Researcher: The site on prefoldin subunit beta from Candidatus Altarchaeales is helical, with oily side chains set among glutamines and charged groups. How does a nanobody cover the former while satisfying the latter?

The target is: MEMQDEVRNKIMQYQQMQEGLQYFMIQEQQLKSKISESEEALKKIENYNEGKIYAIVGRIMVETKKDETIAKLKEDKDIAEVRLKSMERQEAKLKEGITKLGTELQTFLQQAQPTQGGN

The starting nanobody is: QVQLVESGGGLVQAGGSLRLSCAASGLFFPYSTMAWFRRAPGKEREFVAAIGWDGDSTYYADSVKGRFTISRDHAKNTVSLQMNSLRPEDTAVYYCAAVLNNLDDDANDPWLYFYWGQGTRVTVSA

Predicted starting complex, target first:
Amino acid sequence: MEMQDEVRNKIMQYQQMQEGLQYFMIQEQQLKSKISESEEALKKIENYNEGKIYAIVGRIMVETKKDETIAKLKEDKDIAEVRLKSMERQEAKLKEGITKLGTELQTFLQQAQPTQGGN
Amino acid sequence: QVQLVESGGGLVQAGGSLRLSCAASGLFFPYSTMAWFRRAPGKEREFVAAIGWDGDSTYYADSVKGRFTISRDHAKNTVSLQMNSLRPEDTAVYYCAAVLNNLDDDANDPWLYFYWGQGTRVTVSA
Repeated sequence: MEMQDEVRNKIMQYQQMQEGLQYFMIQEQQLKSKISESEEALKKIENYNEGKIYAIVGRIMVETKKDETIAKLKEDKDIAEVRLKSMERQEAKLKEGITKLGTELQTFLQQAQPTQGGN
Repeated sequence: QVQLVESGGGLVQAGGSLRLSCAASGLFFPYSTMAWFRRAPGKEREFVAAIGWDGDSTYYADSVKGRFTISRDHAKNTVSLQMNSLRPEDTAVYYCAAVLNNLDDDANDPWLYFYWGQGTRVTVSA
């Protein structure tokens, strides 16, 4: 009875930690894509000297200045990079916790219903 | 399956007090970081307070420090926010948030919380 409750609680914890891990991984993929898009835009705009530049604002395009657009792209990239590092740190902590919990679950299962017996 | 349900919001005069509560069902509460965030009309979500699973690690936004107290009750799986000396600028929808991770210095980052409640409205009249 108490051993079943303990195992059930650890499984619930493990499942919820896995849910959090999936969330961080999806967010990290989205941030990496945003960084890559910003880098590509910066490369193309820095060599663009003669034409007009437009920003997409919702459903419209608004003329914008090259220097302001470059500054905004760099700012957006920097913010995304800081957030990515923070999420990667939290993902690493979560993976470590998941590994530790997995070891604890294996120990509980061996004590309650050993799978090896004496070799 | 995890549900966070806030309660205790309402209308109060400036200088008054309110106590918000967040009931966490389905959450493995003992290893959670719990927090309160708020959103005022026309503004972005703002950190209010967070508490680690040990109950001793608490974090507060500068704007509420000394006036608000966060606490948790492991027996009831609840987190509370005692709000004293309320001001009109405290008017917002208050959200409970949770994650099974140690956030420490990052506790004020809403992007690091996975579970969210629907919010409870607090209005502070002049």

Modeller: It relies on CDR1 and CDR3. All structures and outcomes here are computed, not measured. Numbering runs sequentially along each chain, without an antibody scheme.

Researcher: Binder Asn102 hydrogen-bonds through its backbone to target Lys93, and binder Leu112 rests against target Phe24, Met87 and Gln90. How does N102D with L112H compare with the start?

Modeller: Far behind in predicted binding. No reliable pose emerges. Polar histidine may suit that oily patch poorly, but either substitution could be responsible.

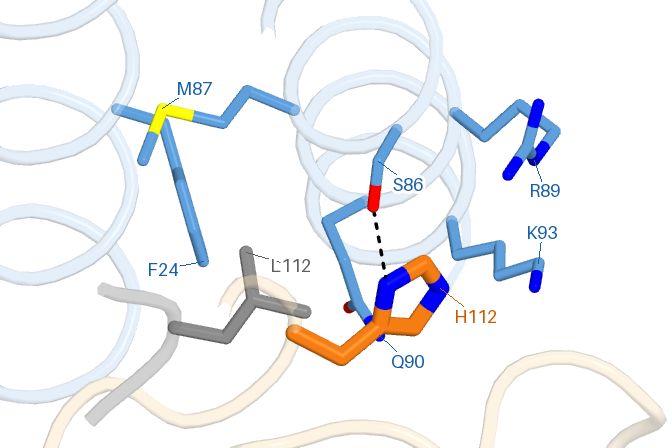
L112H near target Phe24, Met87 and Gln90, with the old side chain gray, the new one orange and target residues blue. Each close-up shows one of several predicted models, with close polar atoms joined by dashes; the discussion ignores those that don't recur across predictions.

Researcher: Binder Trp111 lies against target Arg83 and Met87, its backbone bonded to target Tyr23, while binder Phe114 touches target Glu19 and Tyr23. Do W111L and F114P compromise binding?

Modeller: They strengthen predicted binding, giving a new running best. Leu111 keeps the tryptophan's contacts, Pro114 touches only Tyr23, and binder Leu112 leaves target Phe24. Proline may steady the loop, though neither substitution is isolated.

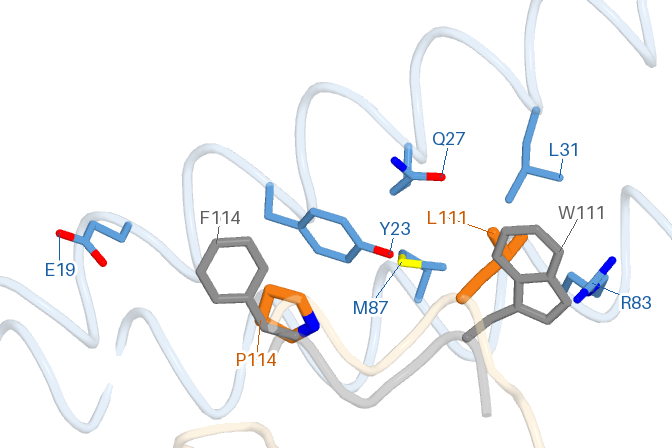
W111L and F114P near target Glu19, Tyr23, Arg83 and Met87.

Researcher: Binder Asn102 and Leu111 make backbone bonds to target Lys93 and Tyr23, respectively. Will N102M with L111F engage the target more strongly?

Modeller: No, much less strongly, by prediction. Met102 touches Lys93 without the hydrogen bond, while Phe111 keeps its bond but loses target Met87. Packing against target Gln90 also thins, suggesting a shifted loop.

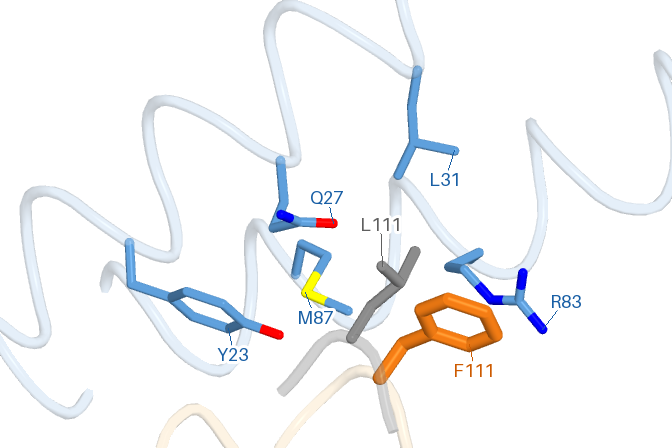
L111F near target Tyr23, Arg83 and Met87.

Researcher: Binder Tyr115 hydrogen-bonds to target Glu19, and Asn102 still holds target Lys93. After N102F and Y115G, does the binder attach better?

Modeller: No, it is predicted to attach far less well, with no dependable pose. Glycine cannot supply tyrosine's side-chain bond and may loosen the loop, though phenylalanine could also contribute.

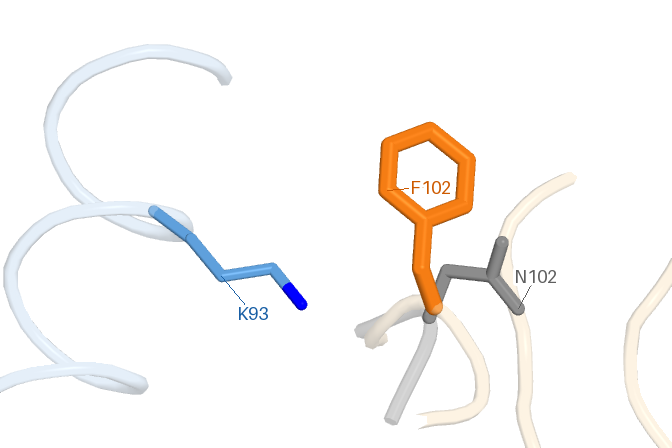
N102F, laid onto the earlier design's pose, beside target Lys93.

Researcher: Binder Leu100 contacts target Gln16 and Met17, while binder Asp104 grazes target Arg89, Gln90 and Lys93. Which way does binding move with L100V and D104G?

Modeller: The prediction stays about flat, so neither is kept. Val100 reaches the same partners and Gly104 brushes Lys93. A smaller hydrophobic residue apparently suffices at 100.

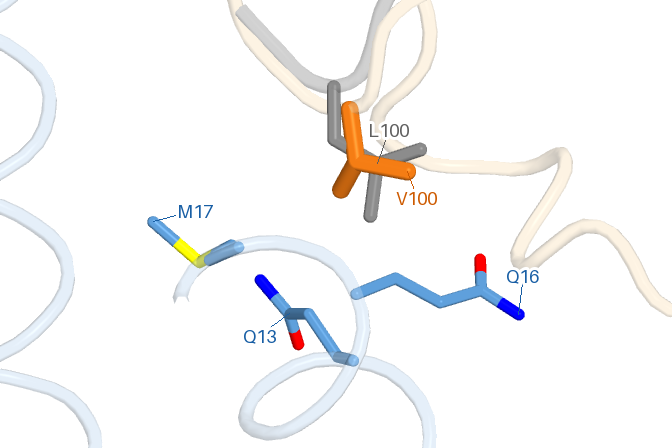
L100V near target Gln13, Gln16 and Met17.

Researcher: Binder Gly26 makes a backbone bond to target Gln16, and binder Asp109 a salt bridge with target Arg83. Would G26L with D109Y disrupt binding?

Modeller: Yes, predicted binding is badly disrupted, and the pose is uncertain. Tyrosine removes the charge facing Arg83, and leucine may resist a backbone shape that glycine allows.

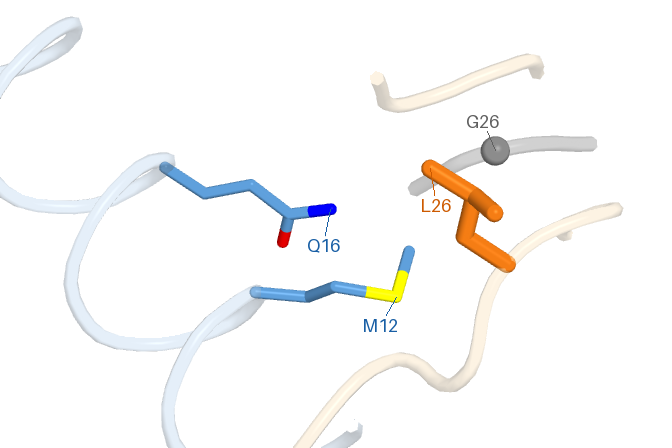
G26L near target Met12 and Gln16.

Researcher: Alongside that Asp109 bridge, binder Leu112 now meets target Met87 and Gln90. How does D109F with L112I stack up against the running best?

Modeller: Far behind in modelled binding, again without a trustworthy pose. Losing the acid is a plausible cause, although isoleucine's branching near the backbone might also fit poorly.

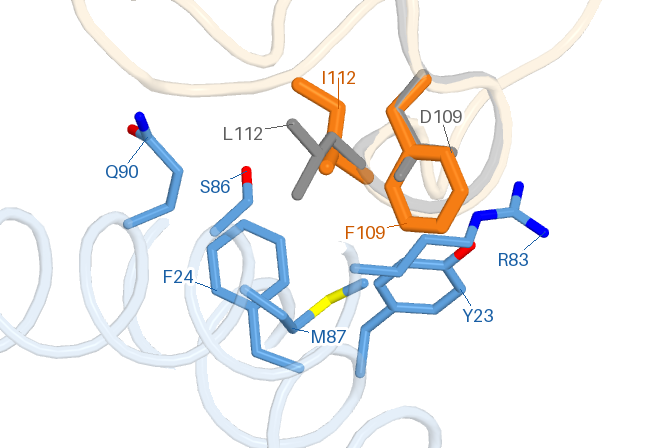
L112I and D109F, laid onto the earlier design's pose, near target Phe24, Arg83, Met87 and Gln90.

Researcher: Binder Asp106 hydrogen-bonds to target Ser86 and Gln90 and pairs with target Arg89, whereas binder Asp104 only skims the surface. Tell me if D104N with D106S compromises binding.

Modeller: Yes, predicted binding is compromised. Ser106 scarcely reaches Ser86 and Gln90, and Asn104 remains peripheral. Since glycine at 104 appears tolerable, the lost Asp106 network is the likelier cause.

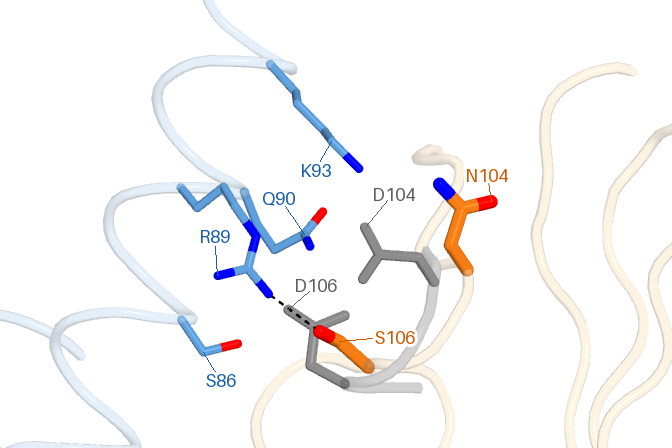
D106S and D104N near target Ser86, Arg89, Gln90 and Lys93.

Researcher: Binder Phe28 covers target Asn9, Met12 and Gln13, with a backbone bond to Gln16. Binder Asn101 hydrogen-bonds to target Gln90. Will F28Y with N101L engage the target more strongly?

Modeller: Yes, more strongly in the prediction, and both carry forward. Tyr28 keeps the same contacts. Leu101 trades hydrogen bonds for packing against target Phe24, Gln90, Lys93 and Leu94, and binder Leu112 regains Phe24. Covering this oily patch may explain the gain, although tyrosine's share is unknown.

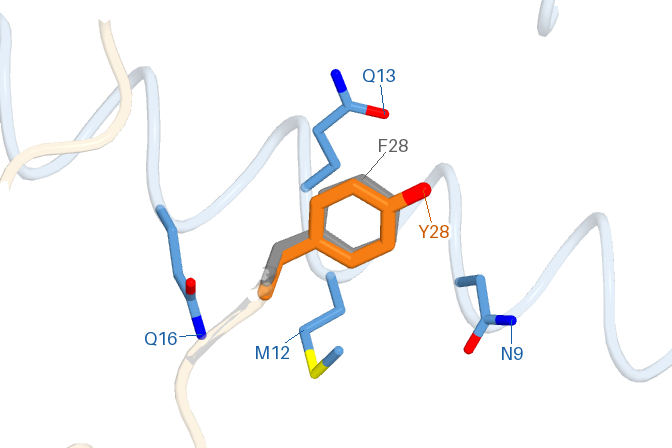
F28Y near target Asn9, Met12, Gln13 and Gln16.

Researcher: Tyr28 holds those contacts, and binder Leu111 now leans on target Leu31 and Arg83. After Y28S and L111Q, does the binder attach better?

Modeller: No, computed binding is about as before, so the running best stands. Ser28 gives up target Asn9 and Met12 but adds hydrogen bonds to Gln13's backbone and Gln16. Gln111 bonds to target Gln27 and Arg83. Polar contacts may offset the lost packing.

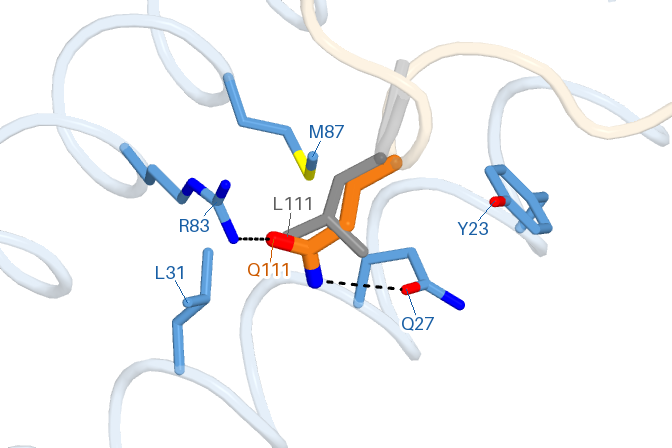
L111Q near target Tyr23, Gln27, Leu31 and Arg83.

Researcher: Binder Asp109 pairs with target Arg83, and binder Pro114 sits on target Tyr23. Which direction does binding move with D109E and P114Y?

Modeller: Predicted binding stays roughly level, and neither is adopted. Glu109 preserves the bridge, suggesting that charge matters more than length. Tyr114 touches target Gly20 and Tyr23 and bonds to Gln16's backbone, without evident net benefit.

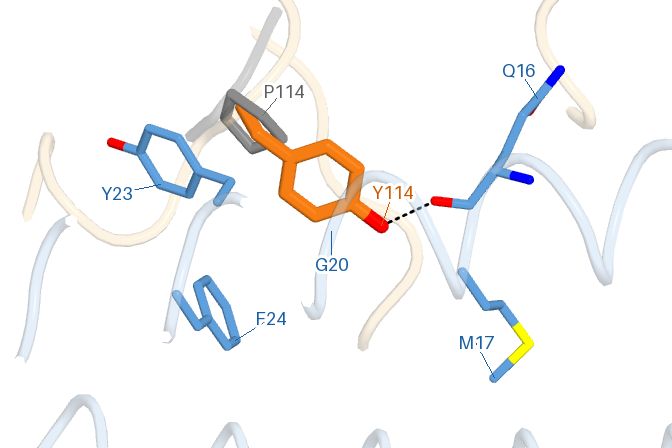
P114Y near target Gln16, Gly20 and Tyr23.

Researcher: Binder Tyr31 contacts target Gln13, while binder Pro110 hardly reaches target Tyr23 and Arg83. Would Y31A with P110D disrupt binding?

Modeller: No, the pair enhances predicted binding and joins the running best. Ala31 still touches Gln13, and Asp110 forms a salt bridge with Arg83. Elsewhere, binder Asp104 pairs with target Lys93, and binder Leu103 gains a backbone bond to target Gln90. Better charge matching probably helps, but this step cannot separate the substitutions.

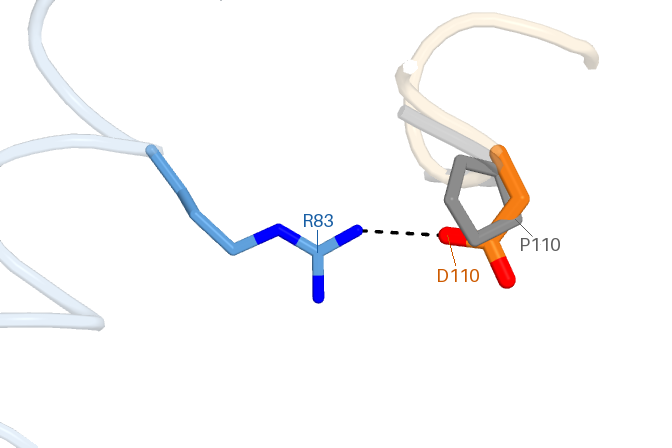
P110D beside target Arg83.

Researcher: Binder Gly55, in CDR2, has no lasting target contact, while Leu101 covers the patch around target Phe24. How does G55S with L101V compare with the running best?

Modeller: Roughly level in predicted binding, so neither is retained. Ser55 finds no stable partner either. Val101 keeps target Phe24 and Lys93 but loses Gln90 and Leu94, so partial coverage may be enough.

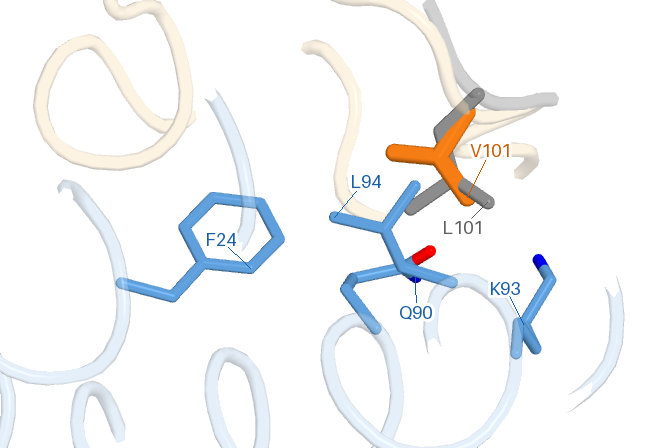
L101V near target Phe24, Gln90, Lys93 and Leu94.

Researcher: Binder Leu27 brushes target Met12 and Gln16, and Asn102 retains its backbone bond to target Lys93. Do L27N and N102W compromise binding?

Modeller: Yes, severely, by prediction. Asn27 settles against Met12 and Trp102 keeps the bond, but binder Tyr28 and Leu100 lose target Gln13, and binder Leu112 loses target Phe24. The local contacts don't explain the drop; the wider losses suggest a shifted fit.

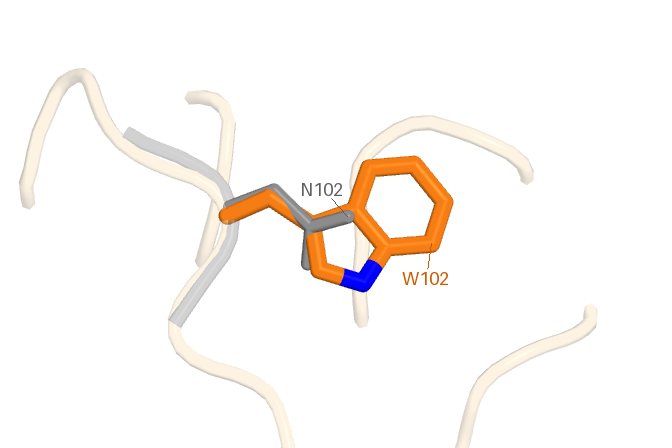
N102W, with no target residue close enough to be drawn.

Researcher: Binder Asp104 now bridges to target Lys93, and binder Tyr113 bonds through its backbone to target Tyr23. Will D104S with Y113F engage the target more strongly?

Modeller: No, less strongly, as modelled. Ser104 loses steady contact, Phe113 only grazes Tyr23, and binder Leu103 loses its bond to target Gln90. Asp104 may matter more once it has a charged partner, though Y113F could also be responsible.

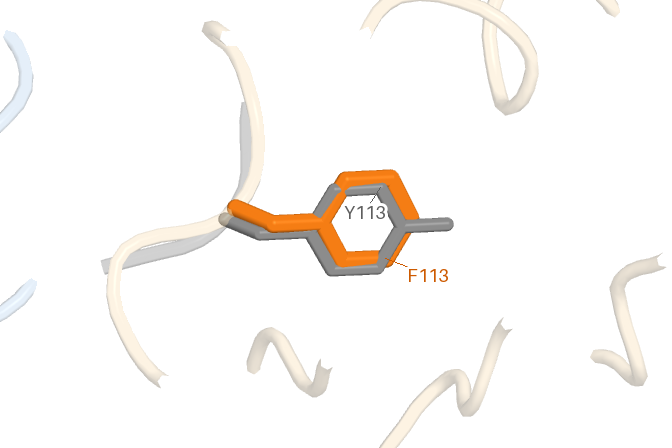
Y113F, with no target residue near enough to appear.

Researcher: Which design comes out best overall?

Modeller: The one carrying F28Y, Y31A, N101L, P110D, W111L and F114P. It is predicted to bind far better than the start, with a confidently modelled interface.

Its sequence is: QVQLVESGGGLVQAGGSLRLSCAASGLYFPASTMAWFRRAPGKEREFVAAIGWDGDSTYYADSVKGRFTISRDHAKNTVSLQMNSLRPEDTAVYYCAAVLLNLDDDANDDLLYPYWGQGTRVTVSA

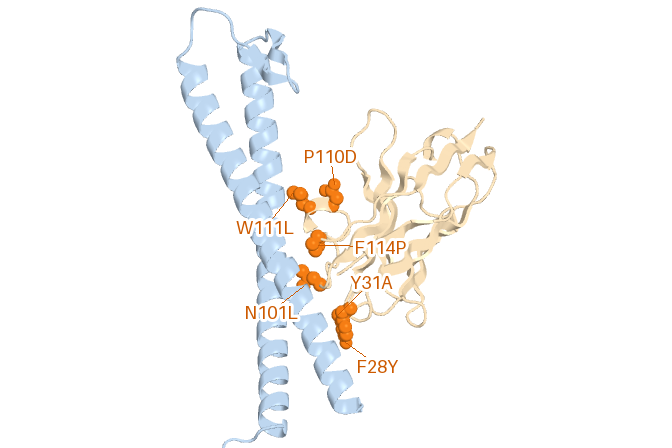
The whole final complex, with the target pale blue, the binder pale orange and side chains that differ from the start as orange spheres.

Researcher: What does this target want from a binder?

Modeller: The predictions favor a CDR3 that combines acids with aliphatic packing. Binder Asp104 faces target Lys93, Asp106 faces target Arg89, and acids at 109 and 110 share target Arg83. Leucine or valine at binder 101, with Leu112, covers the patch around target Phe24, and either serves at binder 100 against target Met17.

Backbone bonds from binder 26 and 28 hold target Gln16, those from 111 and 113 hold target Tyr23, and Tyr115 reaches target Glu19. Side chains at binder 28, 111 and 114 allow some variety.

The predictions argue against removing the paired acids or replacing binder Gly26, Asn102, Leu112, Tyr113 or Tyr115. Every Asn102 replacement fares far worse, but each comes with another substitution, so this warning, like the others, remains an inference.